# Fitting a nanobody to a loop-rich site on a bacterial DUF3788 protein

This site asks a binder to handle several kinds of chemistry at once. An N-terminal loop mixes greasy side chains with backbone groups that can accept or donate hydrogen bonds, acidic residues are scattered around it, and a glutamate and an arginine lie close together. The target is a bacterial DUF3788 domain-containing protein, possibly just one domain of it, and the binder is a nanobody (VHH).

Target sequence: MAEIMALSYFDDEGKKPSDNDLAEALGKTKPFWDEIIKHIAGHNEPITEEWHFGGKNWGWTMRVVRKKRRILYLTPCDGCYTTGIILGGRAMEVVRQTDFPPEIVEIINSSKKYAEGTAIRLEIRTKENLEATKKLADIKIAN

Starting nanobody: DVQLVESGGGLVQPGGSLRLSCAASESKFSKRNMAWYRQGPGEQRELVAVITRSGITNYADSVKGRFTISRDNAKNMVYLLMSNLRPEDTAVYYCNRYKGEPWGQGTQVTVSS

The two are predicted to dock like this:
């Protein structure tokens, strides 16, 4: 794999990231972070932002929880963020029938399968990355 | 606006050592996680080592025990000490922020028997 470890920008256990901290770290991708959260929250349904400190090797990550389901795992990085999503068999059947850009299809096809589902991880640097993430989140919510 | 200049590459025999240097012009250097990457002939660029702003290090399995990443925040420098070099370590080595862009020109390391 090209990456050794997924590192959060925020490695201080005593300081959960503030919104200003996120804006500084994510730079021009901060609106994409805000937009995916707003997208999942749609229809005035409450979501919970669960911040979790995964030790010094991982740092702070955030879980987007909707109706007690963990939808996305967000990791802030330097000028981008990554998103993780775990999709079960029904959701993956829908993914295979959904149109995605070729580089996203490659990531999905190479994603590792576990007993609890397929773990897909995307780096969010562009609007195209964000739109793909929205599609994956919608599929998870519906299945 | 961030400039990264890699140096210290060269031709070395197997089993030899080299120390790569990365000079950064970034004033917020001490707040950034830094990394070394490499790209061998016909290969994609791969992460070799990372050092967090707090000094925690991680390495690709292929270089563990042979390479050491370090940083000097006062001088805005990142280093890669490479020991027990092998022909498969031949590559252009790049320094950058972890997951950062853009890329410098890199420094060539050639390990030839």
């Amino acid at each position: 794999m090209a990456e050794i470890m997924a590192l959060s920008y925020f490695d201080d256990e005593g300081k959960k990231p503030s919104d200003n901290d996120l804006a500084e770290a994510l730079g021009k991708t901060k609106p994409f972070w805000d937009e995916i959260i707003k997208h999942i929250a749609g229809h005035n349904e409450p979501i919970t932002e669960e911040w979790h400190f995964g030790g010094k090797n991982w740092g702070w990550t955030m879980r987007v929880v909707r109706k007690k389901r963990r939808i996305l795992y967000l990791t802030p990085c330097d000028g981008c963020y990554t998103t993780g999503i775990i999709l079960g068999g029904r959701a993956m059947e829908v993914v295979r029938q959904t149109d995605f850009p070729p580089e996203i299809v490659e990531i999905i096809n190479s994603s590792k399968k576990y007993a609890e589902g397929t773990a897909i991880r995307l780096e969010i640097r562009t609007k195209e990355n964000l739109e793909a993430t929205k599609k994956l989140a919608d599929i998870k919510i519906a299945n | 606006d961030v400039q990264l200049v890699e140096s210290g590459g060269g031709l070395v025999q197997p089993g030899g050592s080299l120390r790569l240097s990365c000079a950064a012009s970034e004033s917020k250097f001490s707040k950034r996680n830094m990394a070394w990457y490499r790209q061998g002939p016909g290969e994609q660029r791969e992460l070799v080592a990372v050092i967090t702003r707090s000094g925690i290090t991680n390495y690709a399995d292929s270089v563990k025990g042979r390479f050491t990443i370090s940083r000097d925040n006062a001088k805005n420098m990142v280093y890669l000490l490479m020991s027990n070099l092998r022909p498969e370590d031949t590559a252009v080595y790049y320094c950058n922020r972890y997951k950062g862009e853009p890329w410098g020109q890199g420094t060539q390391v050639t390990v030839s028997s």

The structures here are models, so every effect on binding is a prediction and not a measurement. Residues are numbered sequentially along each chain, without an antibody numbering scheme. Each variant is built on and compared with the current lead, which at first is the starting nanobody.

## CDR2 and CDR3 at the target's loops

S54N+K99Q changes two loops. The binder's Ser54 in CDR2 hydrogen-bonds to target Asp11. Its Lys99 in CDR3 lies against target Cys77, Cys80 and Thr82, forms a salt bridge with Glu123 and makes a backbone hydrogen bond to Arg125. By the model, the variant is less likely to bind, and it is dropped. No reliable complex emerges, so neither substitution can be singled out.

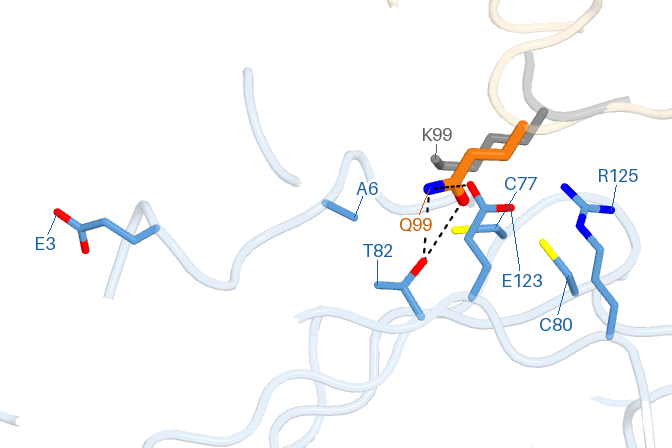
K99Q near target Cys77, Cys80, Thr82, Glu123 and Arg125, with the old side chain gray, the new one orange and target residues blue. Here and below, any dashes link polar atoms that lie close in one sampled model; some don't hold up in repeat predictions, and the text doesn't count them.

T52Y+K99N replaces that same lysine along with the binder's Thr52, which rests on target Leu7. The predicted chance of binding falls sharply, and the starting design stays. The model cannot place this variant with confidence. A bulky ring might crowd Leu7, or a short polar amide might suit the cysteine patch poorly, but both are guesses.

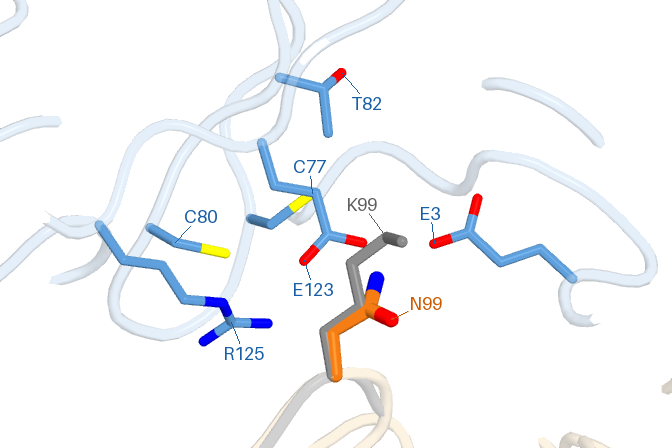
K99N laid onto the earlier design's pose, near target Cys77, Cys80, Glu123 and Arg125.

I56Y alters the CDR2 isoleucine that leans on target Lys56. The model finds it about as likely to bind, so it is not kept. The tyrosine leans on the same lysine, and the binder's Tyr98 picks up target Ala6. One packing partner for Lys56 seems to serve about as well as the other.

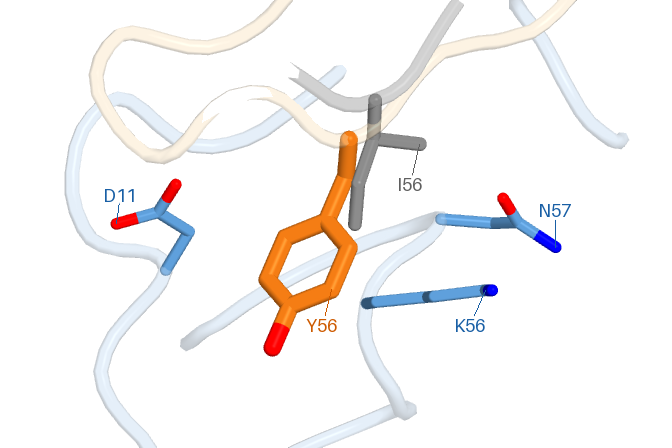
I56Y beside target Asp11, Lys56 and Asn57.

R53G+I56Y combines that tyrosine with removal of the binder's Arg53 side chain, which sits against target Tyr9, hydrogen-bonds to its backbone and pairs with Asp11. This variant is more likely to bind, by the model, and becomes the current lead.

Gly53 only grazes Asp11, and the binder's Lys31 loses its backbone hydrogen bond to Tyr9. However, Tyr56 now also packs against and hydrogen-bonds to target Asn57, while Tyr98 gains packing and a hydrogen bond at Ala6. Since I56Y alone is neutral, the gain appears to need the glycine, perhaps because it lets CDR2 settle differently.

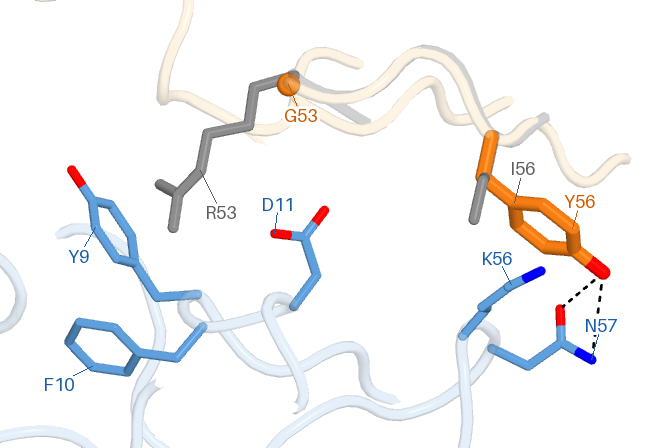
R53G and I56Y with target Tyr9, Asp11, Lys56 and Asn57.

## CDR1 and the cysteine patch

N33H changes a CDR1 asparagine that touches target Leu7 and hydrogen-bonds to the Ser8 backbone. The model rates it more likely to bind, making it the current lead. Histidine keeps both interactions, extends its packing to Tyr9 and Asp11, and adds a hydrogen bond to the Tyr9 backbone. A compact ring with polar nitrogens plausibly suits a loop offering both surface and backbone. That apparently outweighs the loss of the binder's Leu47 contact with target Ile4 and its Tyr98 contacts with Ala6.

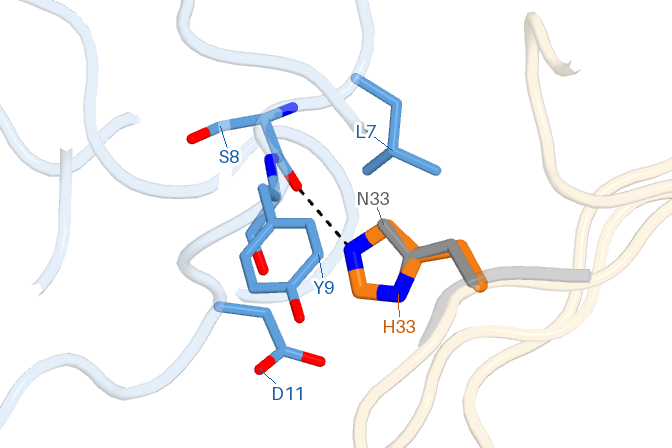
N33H alongside target Leu7, Ser8, Tyr9 and Asp11.

K99L swaps the binder lysine that spans the target's cysteines, Thr82 and Glu123 for an uncharged, branched side chain. The predicted likelihood of binding hardly moves, and lysine stays. Leucine keeps the cysteine packing and the backbone hydrogen bond to Arg125 but gives up Thr82 and Glu123, while Tyr98 regains Ala6. The salt bridge therefore looks dispensable when a nonpolar side chain covers the patch.

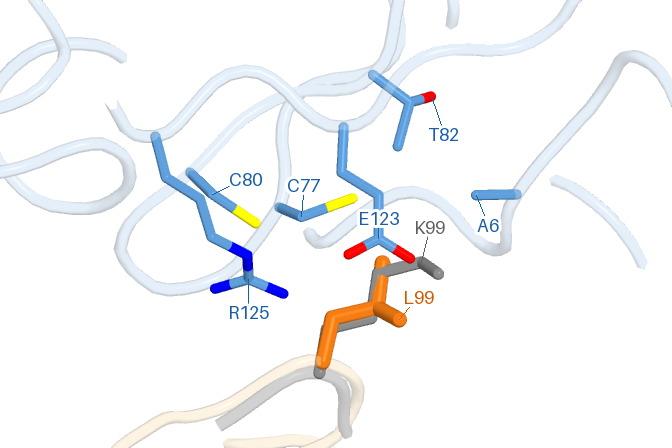
K99L near target Cys77, Cys80, Thr82, Glu123 and Arg125.

F29Y adds a hydroxyl to a CDR1 residue that has no consistent contact with the target. Binding is about equally likely in the model, and the substitution is set aside. Tyrosine finds no steady partner either. The neighboring Lys28 loses its salt bridge to target Glu24, which suggests that this pair contributes little.

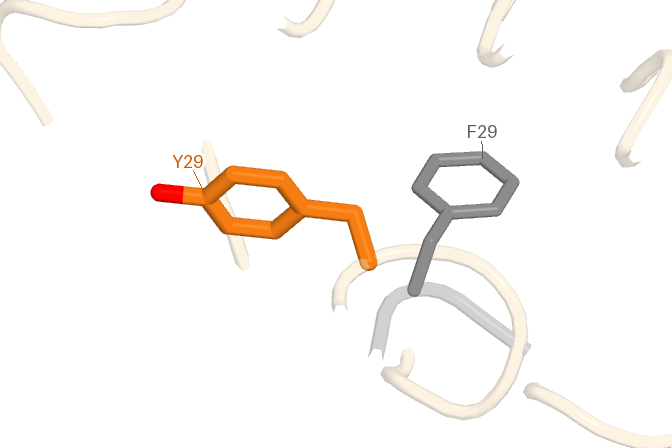
F29Y, with no target residue close enough to be drawn.

## CDR3 beside Glu123 and Arg125

E101P replaces the binder glutamate that lies against target Arg125 and forms a salt bridge with it. The result is less likely to bind, by the model, and is discarded. Proline still touches Arg125 but cannot pair with its charge, and Lys99 slips off Thr82. New hydrogen bonds from the binder's Arg97 and Tyr98 to the backbones of target Asp78 and Met5 do not compensate. The lost charge pair or proline's constraint on the loop could be responsible.

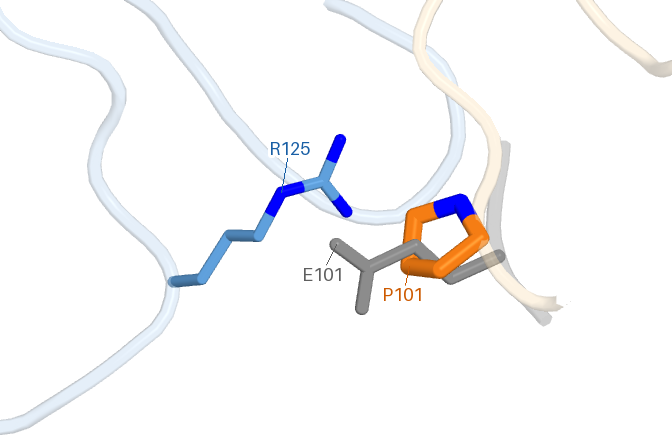
E101P next to target Arg125.

E101R reverses the charge of the same glutamate facing Arg125. Predicted binding becomes more likely, and this is the new current lead. Arg101 forms a salt bridge with target Glu123 and still packs against Arg125, despite their like charges. Arginines can lie against each other when an acid is nearby to offset the repulsion, which may be what happens here.

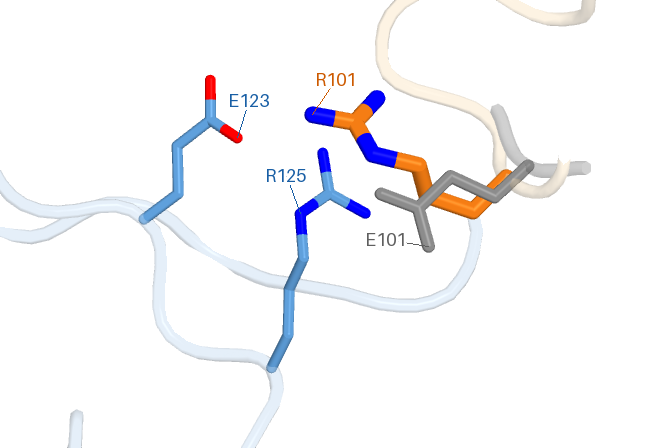
E101R with target Glu123 and Arg125.

R101D puts a short acid in place of the binder arginine that reaches both Glu123 and Arg125. The model judges it less likely to bind, so arginine stays. Aspartate restores a salt bridge to Arg125, but loses the packing and the link to Glu123. Reach seems to count here as well as charge.

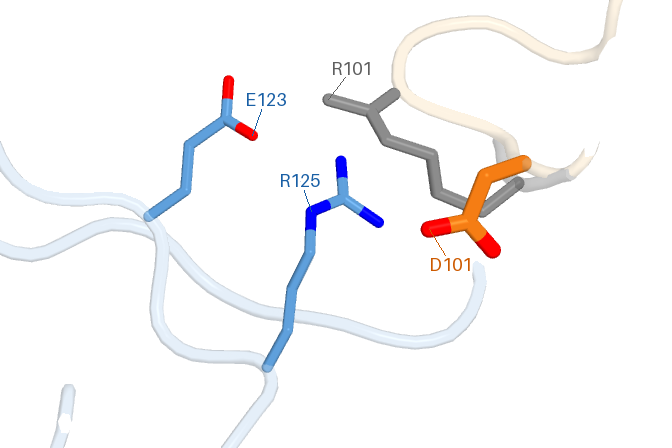
R101D with target Glu123 and Arg125.

## The N-terminal loop and the neighboring charges

Y98R+K99M changes adjacent CDR3 residues. In the current lead, Tyr98 rests on target Leu7 and hydrogen-bonds to its backbone, while Lys99 covers the cysteine patch and pairs with Glu123. Together the substitutions make binding more likely in the model, and the variant takes over as current lead.

Arg98 hydrogen-bonds to the backbones of target Glu3 and Met5. Met99 packs against Leu7, Cys77, Cys80 and Glu123 and retains the backbone hydrogen bond to Arg125. Elsewhere, the binder's His33 shifts from Leu7 to Ala6, Leu47 meets Ala2 and Met5, and Tyr56 loses its hydrogen bond to Asn57. Arginine may secure the N-terminal backbone while methionine takes over Leu7, though this variant cannot divide the credit.

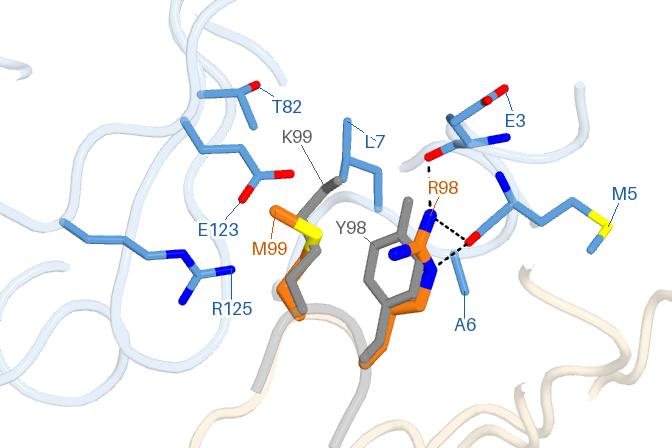
Y98R and K99M among target Glu3, Met5, Leu7, Glu123 and Arg125.

Y59R+R101N alters the binder's Tyr59, which only brushes target Met5, and its Arg101, the partner of Glu123. This design is much less likely to bind, by the model, and is not carried forward. It has no dependable docked position. Asparagine lacks arginine's reach and charge, but the substitution at 59 could be just as responsible.

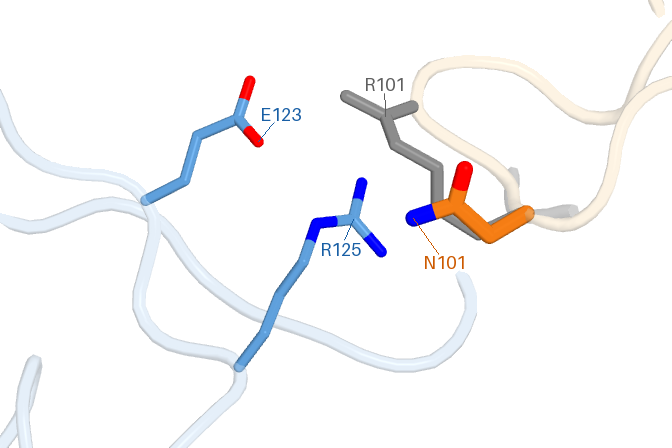
R101N near target Glu123 and Arg125.

R101Y by itself offers an aromatic ring where the binder's arginine meets Glu123 and Arg125. The modeled likelihood of binding drops steeply, and Arg101 is retained. With no trustworthy pose, there are no new contacts to inspect. A large neutral ring is presumably a poor substitute for a flexible cation beside Glu123.

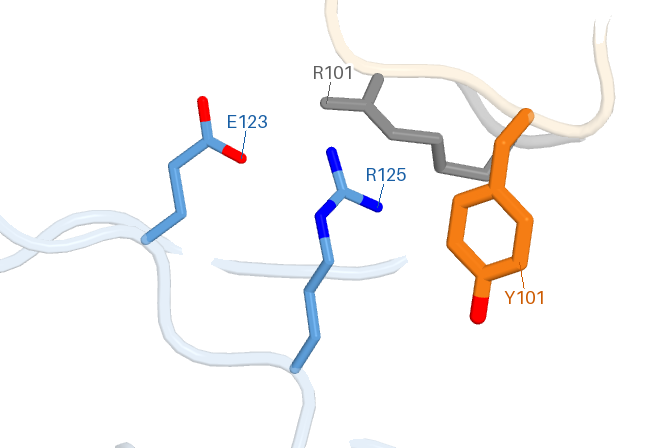
R101Y near target Glu123 and Arg125.

H33W enlarges the binder ring that contacts target Ala6, Tyr9 and Asp11 and hydrogen-bonds to the Ser8 and Tyr9 backbones. Binding becomes far less likely in the model, so histidine stays. The complex is no longer predicted with confidence. Tryptophan may be too large for the space, and it lacks histidine's accepting ring nitrogen.

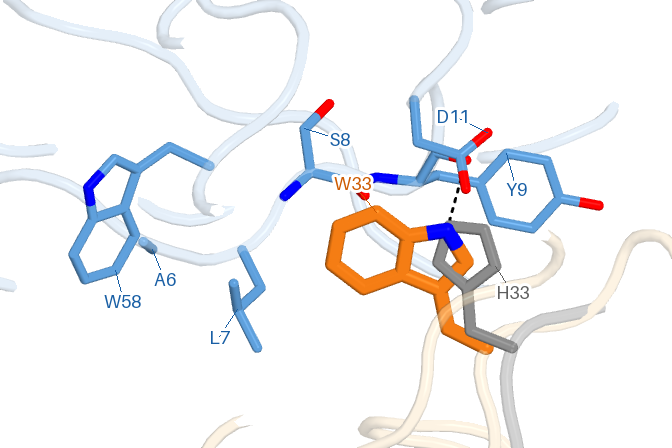
H33W among target Ala6, Leu7, Ser8, Tyr9, Asp11 and Trp58.

## The arginines at Asp78

R32F+R97K replaces binder arginines in CDR1 and CDR3. Both form salt bridges with target Asp78, and Arg97 also packs against it. The model makes this variant much less likely to bind, and it is dropped. No convincing complex forms, suggesting that a lysine and a phenylalanine cannot stand in for the pair.

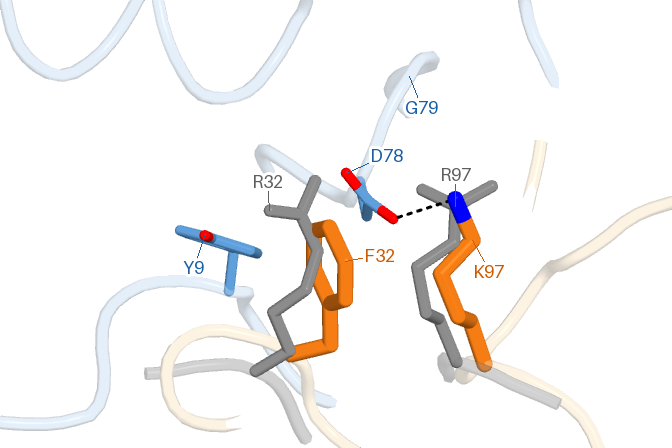
R32F and R97K near target Tyr9, Asp78 and Gly79.

R32Y+R97Y turns both of those Asp78 partners into tyrosines. It too is far less likely to bind, by the model, leaving the current lead in place. The binding geometry is again uncertain. Hydroxyls can hydrogen-bond to a carboxylate but cannot balance its charge, which may explain the loss. Neither variant shows which arginine matters more.

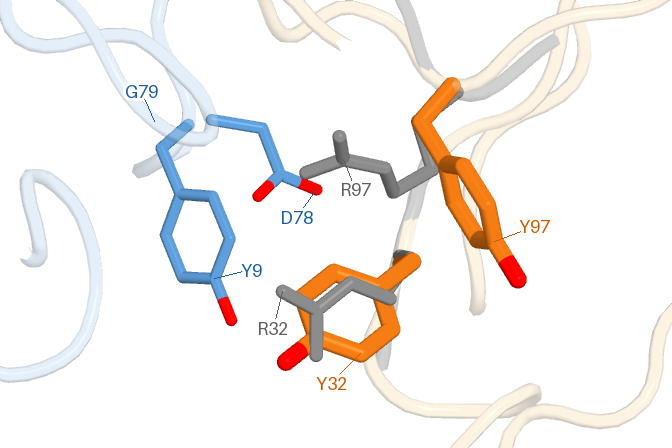
R32Y and R97Y laid onto the earlier design's pose, near target Tyr9, Asp78 and Gly79.

## Around Glu3 and Met5

R98K keeps the positive charge of the binder residue that hydrogen-bonds to the Glu3 and Met5 backbones. Predicted binding is much less likely, and arginine stays. Lysine holds only Met5. The binder also loses packing from His33 to target Asp11, Leu47 to Ala2 and Met99 to Leu7. Arginine's broad guanidinium group probably spans backbone sites that a single amine cannot, steadying the surrounding loop.

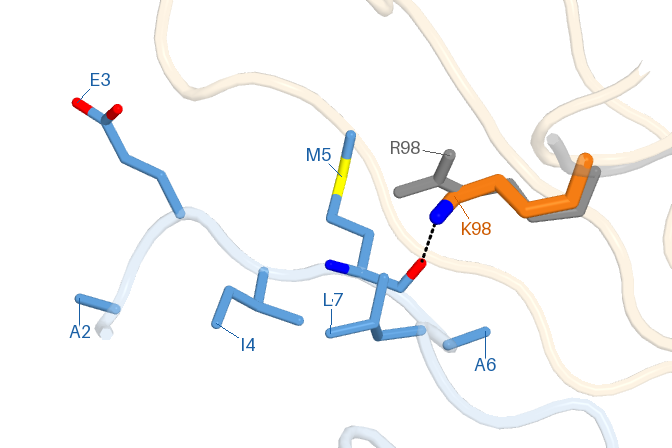
R98K along the target segment from Ala2 to Leu7.

Y59D places an acid where the binder's tyrosine makes only glancing contact with target Met5. By the model, the variant is far less likely to bind, and it is discarded. Asp59 just skims target Ile4. The binder's Tyr56 regains its hydrogen bond to Asn57, but His33 and Val50 lose Ala6, and Arg98 loses Glu3. The slight direct contact does not explain so large an effect, so Tyr59 may instead support the binder's local structure.

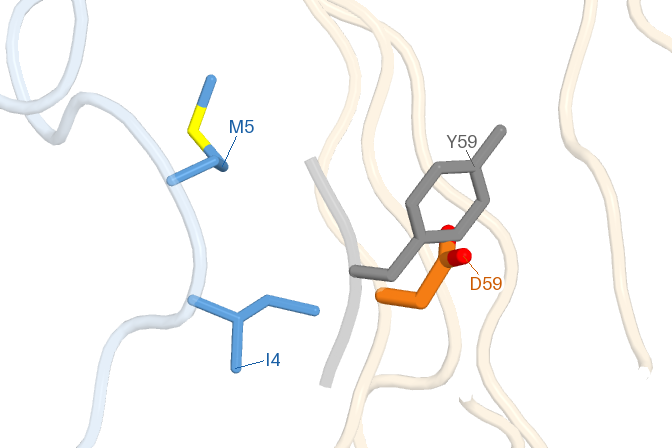
Y59D near target Ile4 and Met5.

## What this target wants from a binder

The best design overall carries N33H+R53G+I56Y+Y98R+K99M+E101R. By the model it is far more likely to bind than the starting nanobody, and its interface is predicted with confidence.

Final nanobody: DVQLVESGGGLVQPGGSLRLSCAASESKFSKRHMAWYRQGPGEQRELVAVITGSGYTNYADSVKGRFTISRDNAKNMVYLLMSNLRPEDTAVYYCNRRMGRPWGQGTQVTVSS

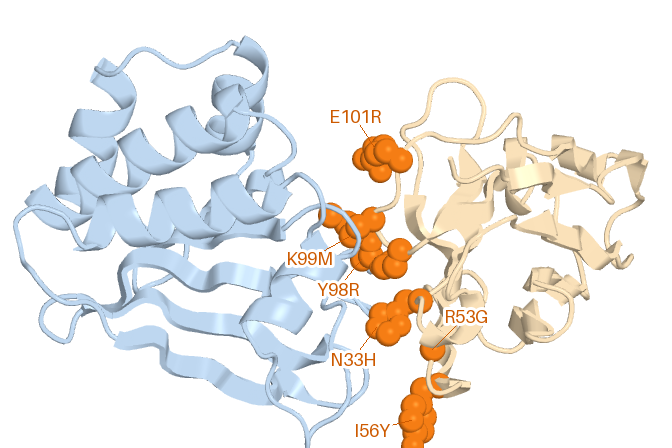
The whole final complex, with the target pale blue, the binder pale orange and side chains that differ from the start as orange spheres.

The predictions favor a binder that grips the backbone of the target's N-terminal loop, with arginine at binder position 98 for Glu3 and Met5 and histidine at 33 for Ser8 and Tyr9. They also favor keeping the arginines at 32 and 97 for target Asp78, and placing arginine at 101 to reach Glu123.

Between these polar anchors, the favored design uses methionine at 99 to cover target Leu7 and the cysteines, with binder Leu47 and Val50 against the N-terminal loop. In CDR2, glycine at 53 is favored in combination with tyrosine at 56. Binder Lys28 and Lys31 pair with target Glu24, although the Lys28 bridge appears expendable.

The predictions argue against tryptophan at 33, lysine at 98, aspartate at 59, aspartate, proline or tyrosine at 101, and replacing both Asp78 partners. Keeping a charge does not guarantee keeping its predicted benefit, and a residue with little target contact may still be costly to change.